Scientist: The site on this copper ion binding protein combines acidic side chains, glycines that leave the backbone exposed, and few large hydrophobic groups. How does a 93-residue minibinder get a grip on that?

The target sequence is: MTTDQTRTLSVDGMSCDHCAQSVAEALEGVDGVSQATVDLDAAEATVSLDGNVSHSQLANAVDEAGYEVPA

The starting binder is: SAEVRYLLNLVENLIREMESSGVGRRVRRSVERELGGFSGDVSEEDLSDAMHDLHELLPRESSEENREFLKAVIKLLIRIWRIVRERRAAAAQ

Predicted starting complex, target first:
């Protein structure tokens, strides 16, 4: 039984479609993430997981892309 | 807006500290181009453009110091962007 198939993160600083694409691409680069989608209006990213991925792995990917996962 | 002016002053100070570097001069140019300087009222759209410019620079920097500088400036711009966005939403009522 897989544990968690999707996870949603709040992401600050996504002010345009290019920003949303950059966040999605950064998240998809994390091992264990199969797909990422971004809701620009909600300031959220939703990831599809096929492995166990920690919140800090996802938050670090967002931070390295220059965006912020608020506490 | 005193808070926005304060945060813009912090941005200018960070850029000044890195002014001897190529990245510092590029960031100053981008911010001045998009925002018109460090002391004016700024629109949500201008802040978005500045943040986009800096997000394009970030993956090109291999130096940890330069990446941390860029991330620090971007995070300040995000805070300003949130303030401007909140004020805009409140004014729409």
């Amino acid at each position: 039984m897989t544990t968690d198939q999707t996870r949603t993160l709040s992401v600050d600083g996504m002010s345009c479609d290019h920003c949303a694409q950059s966040v999605a691409e950064a998240l998809e680069g994390v091992d264990g993430v199969s797909q990422a989608t971004v809701d620009l209006d909600a300031a959220e990213a939703t990831v599809s997981l096929d492995g166990n991925v920690s919140h800090s792995q996802l938050a670090n990917a967002v931070d390295e892309a220059g965006y912020e996962v608020p506490a | 807006s005193a808070e926005v002016r304060y945060l813009l002053n912090l941005v200018e100070n960070l850029i000044r500290e890195m002014e001897s570097s190529g990245v510092g001069r590029r960031v100053r140019r981008s911010v001045e181009r998009e925002l018109g300087g460090f002391s004016g009222d700024v629109s949500e759209e201008d802040l978005s453009d500045a943040m986009h410019d800096l997000h394009e620079l970030l993956p090109r920097e291999s130096s940890e110091e330069n990446r941390e500088f860029l991330k620090a400036v971007i995070k300040l711009l995000i805070r300003i962007w949130r303030i401007v966005r909140e004020r805009r939403a409140a004014a729409a009522q």

Colleague: It presents its third and fourth helices to the target's loops and neighboring helices. All the structures and outcomes here are model predictions, untested by experiment.

Scientist: Each step alters the running best. What happens with the binder replacement Leu58Thr?

Colleague: The calculation strongly disfavors it. Leu58, on helix 3, rests against target Ala65, and with threonine there is no reliable docking pose. A shorter, polar side chain may cover that small nonpolar patch poorly, and branching close to the backbone suits a helix less well.

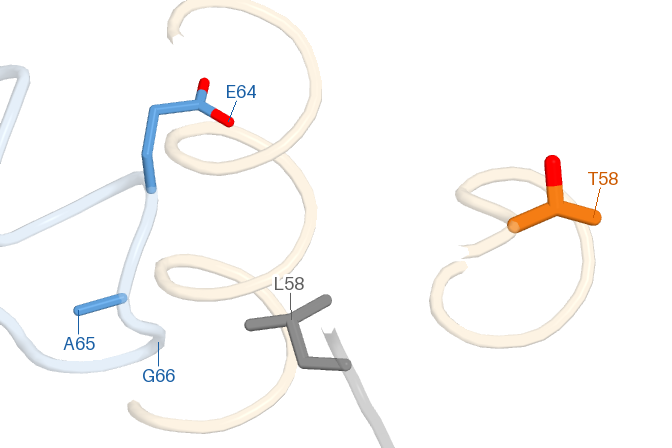
Leu58Thr laid onto the earlier pose near target Glu64, Ala65 and Gly66, with the old side chain gray, the new one orange and target residues blue. Each close-up shows one of several predicted models, with close polar atoms joined by dashes; the description keeps to bonds found in a majority of the models.

Scientist: And Arg82Phe?

Colleague: That is heavily disfavored too. Arg82, on helix 4, lies against target Asp12 and forms a salt bridge with it. Phenylalanine offers bulk but no charge to pair with the carboxylate, which probably explains why the model cannot place this variant with confidence.

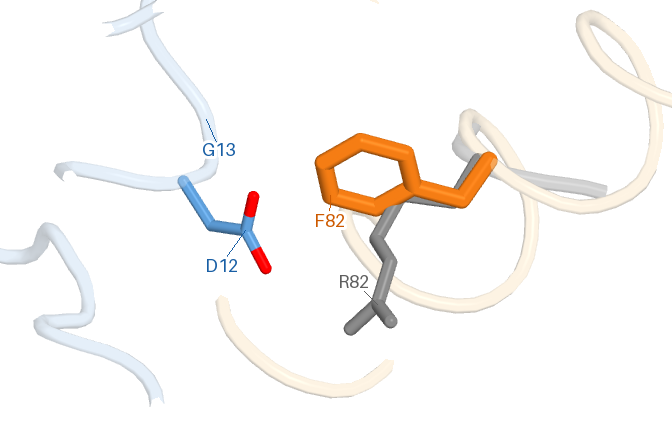
Arg82Phe laid onto the earlier pose near target Asp12 and Gly13.

Scientist: What about Pro59Lys?

Colleague: It is favored and becomes the running best. Pro59, on helix 3, has no consistent contact with the target, whereas lysine hydrogen-bonds to target Ser22. Removing proline also restores a backbone NH, so a more regular helix could be part of the benefit.

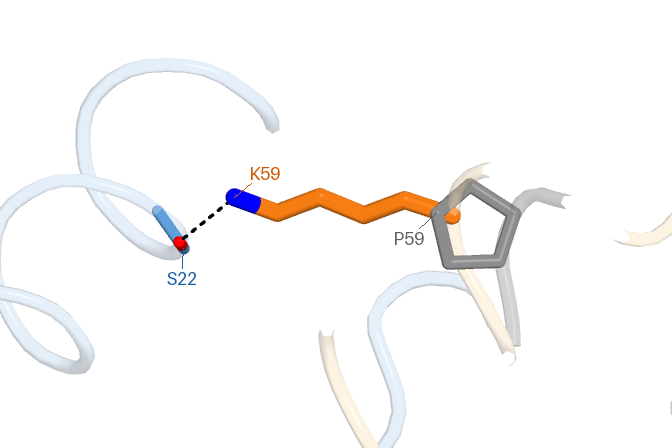
Pro59Lys with target Ser22.

Scientist: How does His55Arg fare?

Colleague: The calculation favors it, so it is carried forward with Lys59. His55, on helix 3, sits against target Gly66 and Tyr67 and hydrogen-bonds to the Gly66 backbone. Arginine keeps all that and adds a bond to the backbone of target Gly13. Its length and multiple donors seem suited to bridging the two loops.

Elsewhere, binder Lys71 now rests against target Asp63, and binder Ile74 against target Gly66. Binder Lys59 loses its bond to target Ser22, so the improved design does without that contact.

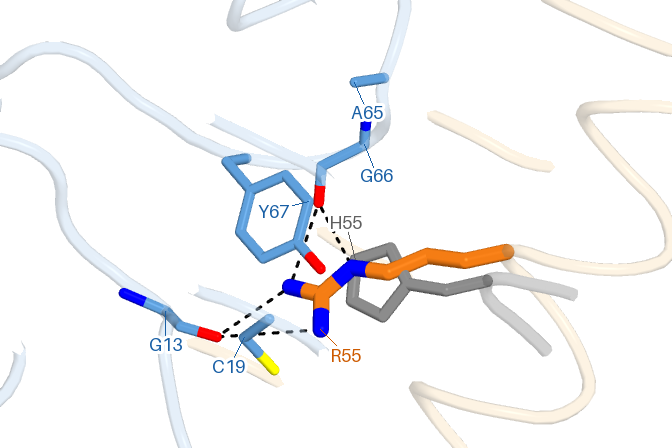
His55Arg among target Gly13, Cys19, Ala65, Gly66 and Tyr67.

Scientist: What does Lys71Ser do?

Colleague: It is disfavored, and Lys71 stays. From helix 4, the lysine lies along target Asp63 and Glu64 and makes salt bridges with both. Serine only grazes Asp63. A close approach between two negative charges, binder Glu68 and target Glu64, also disappears, but any relief apparently fails to offset the lost bridges.

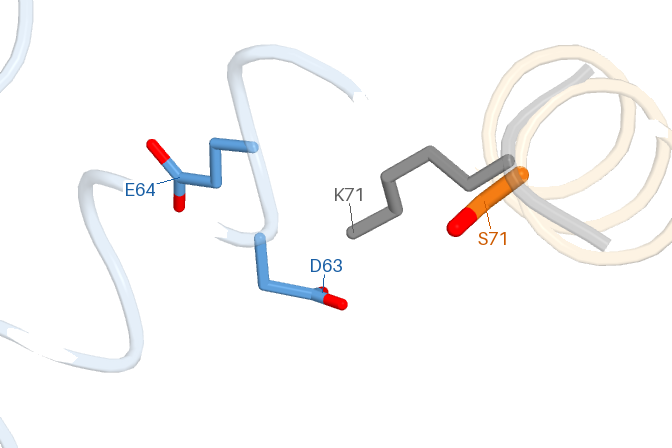
Lys71Ser beside target Asp63 and Glu64.

Scientist: And Arg82Lys?

Colleague: The calculation is essentially indifferent, so Arg82 remains. Lysine preserves both the packing and the salt bridge with target Asp12. Taken with the phenylalanine result, this suggests that the position needs a positive charge on a long chain, and either basic residue supplies it.

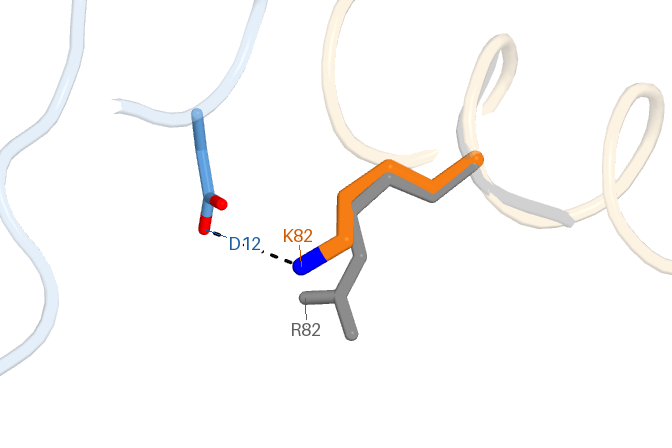
Arg82Lys beside target Asp12.

Scientist: Next, Arg55Gln together with Ile78Ala?

Colleague: The pair is strongly disfavored, and no dependable pose emerges. Glutamine has less reach than the arginine linking the backbones of target Gly13 and Gly66. Alanine removes most of Ile78, a helix 4 side chain that covers target Asp12 and Gly13. Either loss could matter, and this step cannot separate them.

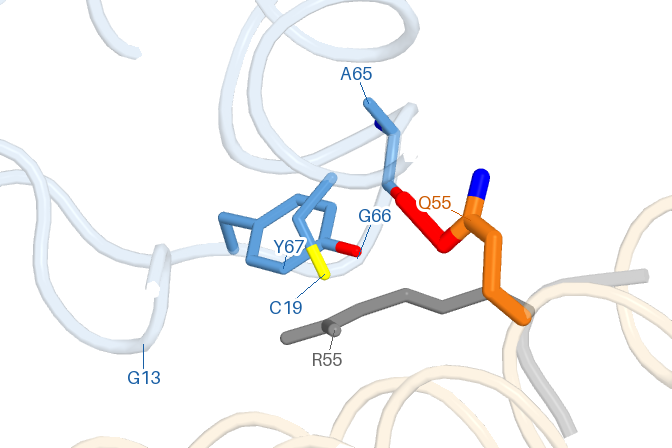
Arg55Gln among target Gly13, Cys19, Ala65, Gly66 and Tyr67.

Scientist: What is the outcome for Lys71Ala?

Colleague: The calculation disfavors it. Alanine keeps no lasting contact where lysine engages target Asp63 and Glu64. Binder Lys75 also stops packing against target Glu68, and binder Arg82 against target Asp12. As with serine, binder Glu68 no longer crowds target Glu64. Since small polar and small nonpolar residues both fall short, lysine's reach and charge are the likely assets.

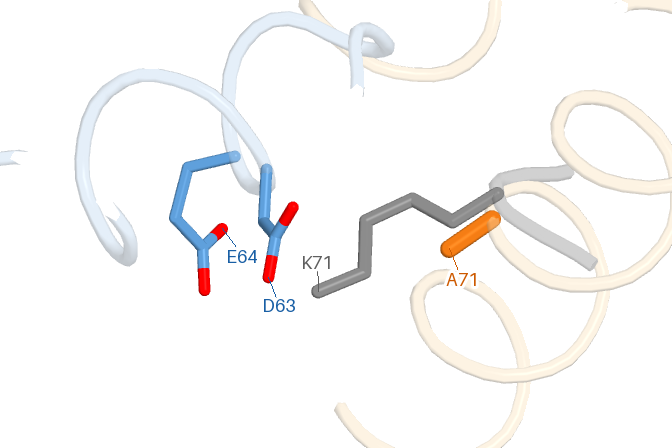
Lys71Ala beside target Asp63 and Glu64.

Scientist: How about Ser48Gln with Met51Gln?

Colleague: Together they are disfavored. On helix 3, Ser48 hydrogen-bonds to target Ser15, while glutamine merely rests against it. Met51 brushes target Gly13 and Ser15, and its replacement brushes only Gly13. Binder Trp81 also loses contact with target Met14. The missing hydrogen bond is a plausible cost, but neither replacement can be blamed individually.

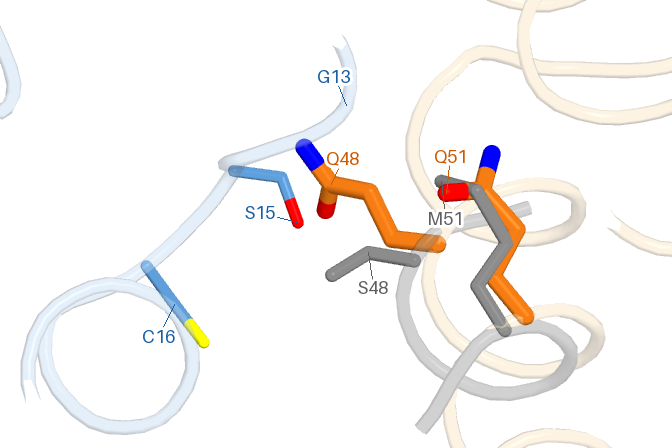
Ser48Gln and Met51Gln near target Gly13, Ser15 and Cys16.

Scientist: And Arg55Tyr?

Colleague: It is sharply disfavored by the calculation, leaving the binder without a trustworthy placement. Tyrosine is large and can donate a hydrogen bond, but a rigid ring with one hydroxyl probably cannot reproduce arginine's bonds to the backbones of both target Gly13 and Gly66. The positive charge is gone as well.

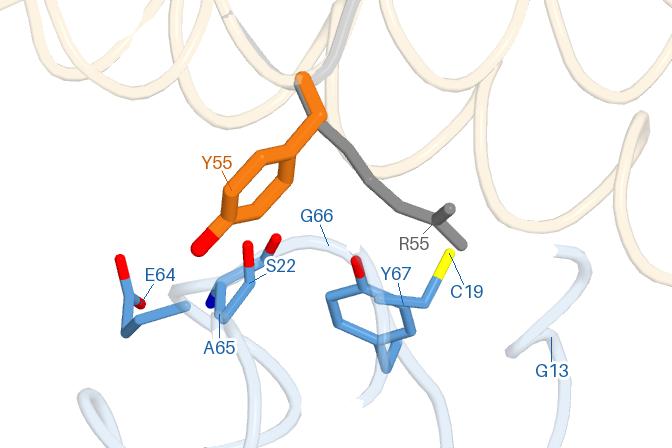
Arg55Tyr laid onto the earlier pose near target Gly13, Gly66 and Tyr67.

Scientist: What comes of Ser20Arg?

Colleague: It is neither favored nor disfavored to any real degree, and is not kept. Position 20 lies in a binder loop, where neither residue makes steady contact with the target. An extra positive charge seems to offer little without a partner, even against an acidic protein.

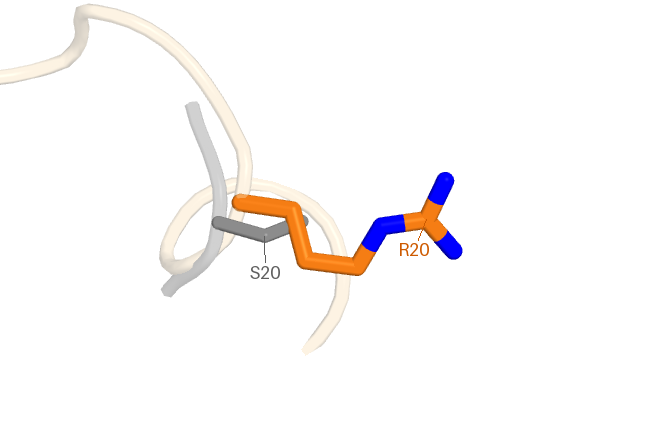
Ser20Arg, with no target residue close enough to draw.

Scientist: And Arg55Asn?

Colleague: The calculation disfavors it by a wide margin, and the pose becomes uncertain. Asparagine can donate hydrogen bonds, but it is neutral and probably too short to span target Gly13 and Gly66 while lying against Tyr67, as arginine does. Polarity alone appears insufficient here.

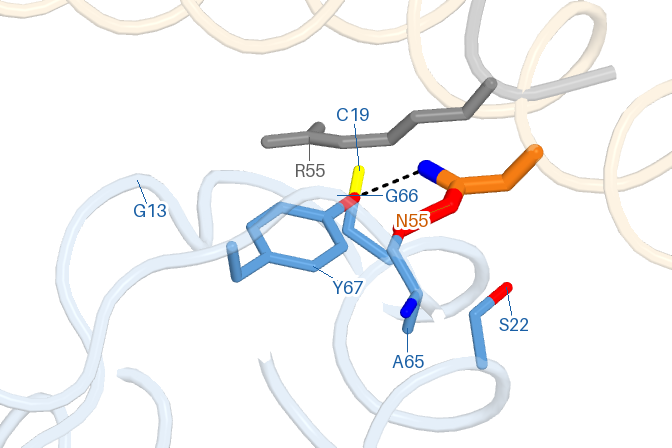
Arg55Asn near target Gly13, Gly66 and Tyr67.

Scientist: What about Ser48Asn with Leu58Ile?

Colleague: That combination is disfavored. Asparagine retains the hydrogen bond to target Ser15 and adds packing against it. Leu58 by now only skims target Glu64, Ala65 and Gly66, and isoleucine loses the touch on Ala65. Binder Arg67, on helix 4, also gives up its hydrogen bond to the target Glu64 backbone.

Like threonine, isoleucine branches near the backbone and might fit position 58 poorly, but the paired replacements leave the cause open. Keeping the bond at position 48 does not guarantee a good outcome.

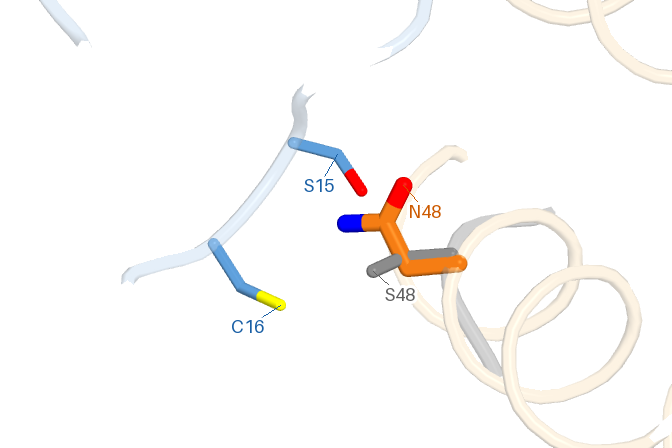
Ser48Asn beside target Ser15 and Cys16.

Scientist: How do Ile15Val and Arg26Glu fare together?

Colleague: They are favored by the calculation, and both join the running best. Binder position 15 is on helix 1 and position 26 on helix 2, and neither has a steady target contact before or after. The interface contacts do not explain the gain. It might arise within the binder's own fold, and neither replacement can take sole credit.

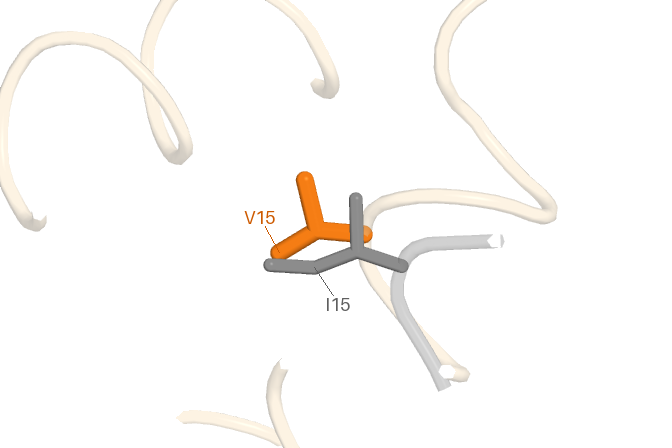
Ile15Val, with no target residue close enough to draw.

Scientist: And Ser48Met with Trp81Asn?

Colleague: The calculation strongly disfavors them. Trp81, on helix 4, spreads over target Gly13, Met14 and Ser15, whereas asparagine holds no steady contact. Methionine at 48 touches target Ser15 but gives up serine's hydrogen bond, and binder Ile78 loses its packing against target Asp12. A broad ring suits an exposed loop, so its removal is a plausible cause, though the methionine may contribute.

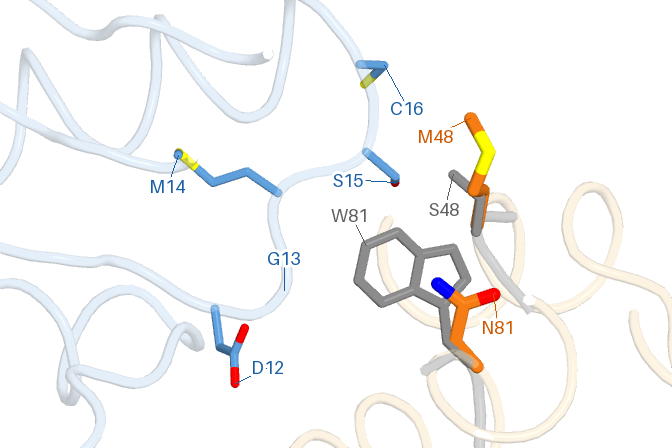
Trp81Asn and Ser48Met near target Asp12, Gly13, Met14, Ser15 and Cys16.

Scientist: What does Arg55Phe give?

Colleague: A heavily disfavored design, with no convincing pose. Phenylalanine could in principle pack against target Tyr67, but its side chain cannot hydrogen-bond to the backbone of Gly13 or Gly66. The original histidine makes one of those bonds and arginine makes both. With the tyrosine and asparagine results, this points to a need for precisely placed donors, perhaps helped by positive charge.

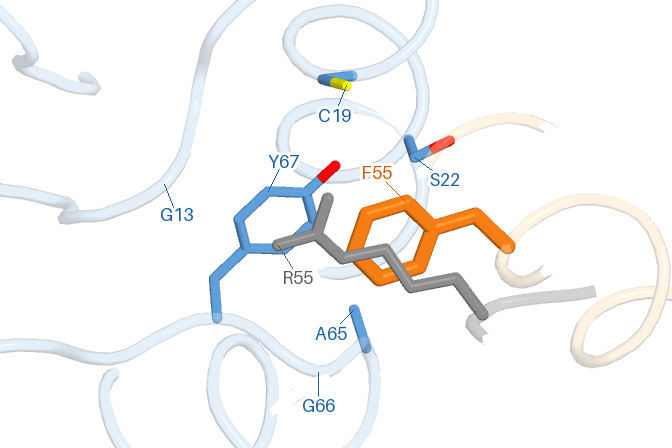
Arg55Phe near target Gly13, Gly66 and Tyr67.

Scientist: And Ser39Gly?

Colleague: The calculation shows no real preference, so serine stays. This binder loop position has no regular contact with the target in either form, and the loop seems to tolerate glycine's added flexibility.

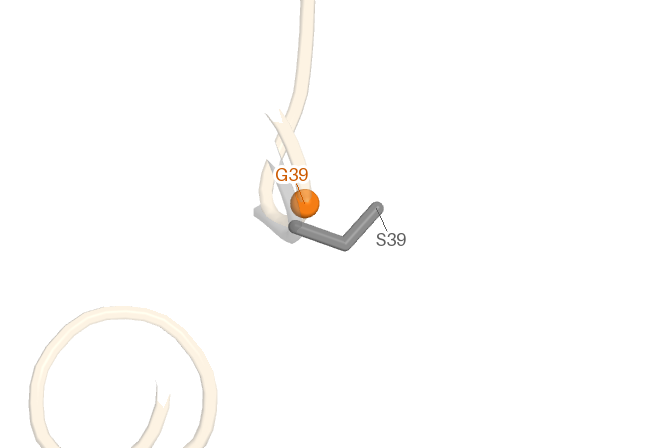
Ser39Gly, with no target residue close enough to draw.

Scientist: What about Arg82Lys on the present running best?

Colleague: Once again it comes out about even, and Arg82 is retained. Lysine still lies against target Asp12 and pairs with its charge, supporting the idea that either basic side chain serves here.

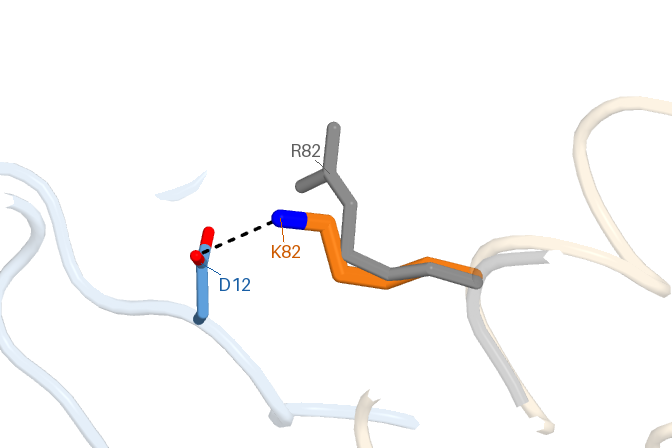
Arg82Lys with target Asp12.

Scientist: Which design is best overall?

Colleague: The one carrying Ile15Val, Arg26Glu, His55Arg and Pro59Lys. The calculation favors it greatly over the start, and its interface is predicted with confidence.

Its sequence is: SAEVRYLLNLVENLVREMESSGVGREVRRSVERELGGFSGDVSEEDLSDAMHDLRELLKRESSEENREFLKAVIKLLIRIWRIVRERRAAAAQ

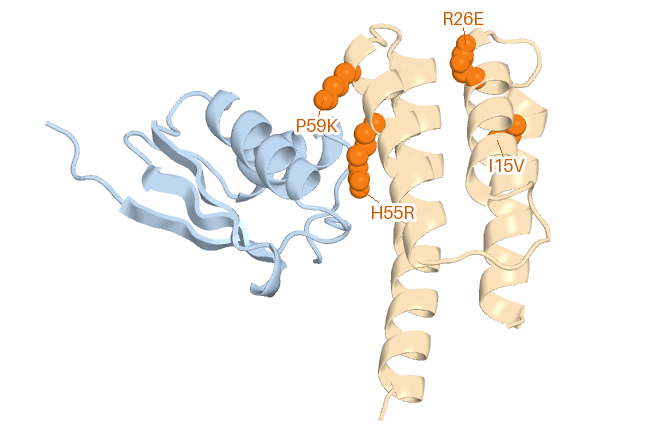
The whole final complex, with the target pale blue, the binder pale orange and the side chains that differ from the start as orange spheres.

Scientist: So what does this target want from a binder?

Colleague: The predictions favor arginine at binder position 55, bonding to the backbones of target Gly13 and Gly66 and lying against Tyr67. They also favor long, positive side chains facing the target's acids: lysine at 71 for Asp63 and Glu64, and arginine or lysine at 82 for Asp12. Binder Arg67 and Lys75 add salt bridges to target Glu64 and Asp63, respectively, though neither is varied.

Around these, the preferred design covers the target's Asp12 to Ser15 loop with bulky Ile78 and Trp81, and uses little Ser48 to hydrogen-bond to target Ser15. The evidence for those three comes only from paired replacements. Binder Ile74 adds packing on target Gly66. On helix 3, leucine is preferred at 58, and lysine over proline at 59.

The predictions argue against phenylalanine, tyrosine or asparagine at 55, threonine at 58, small neutral residues at 71, and an uncharged ring at 82. Above all, they favor side chains that can reach the target's exposed backbone and carboxylates with a matching donor or charge.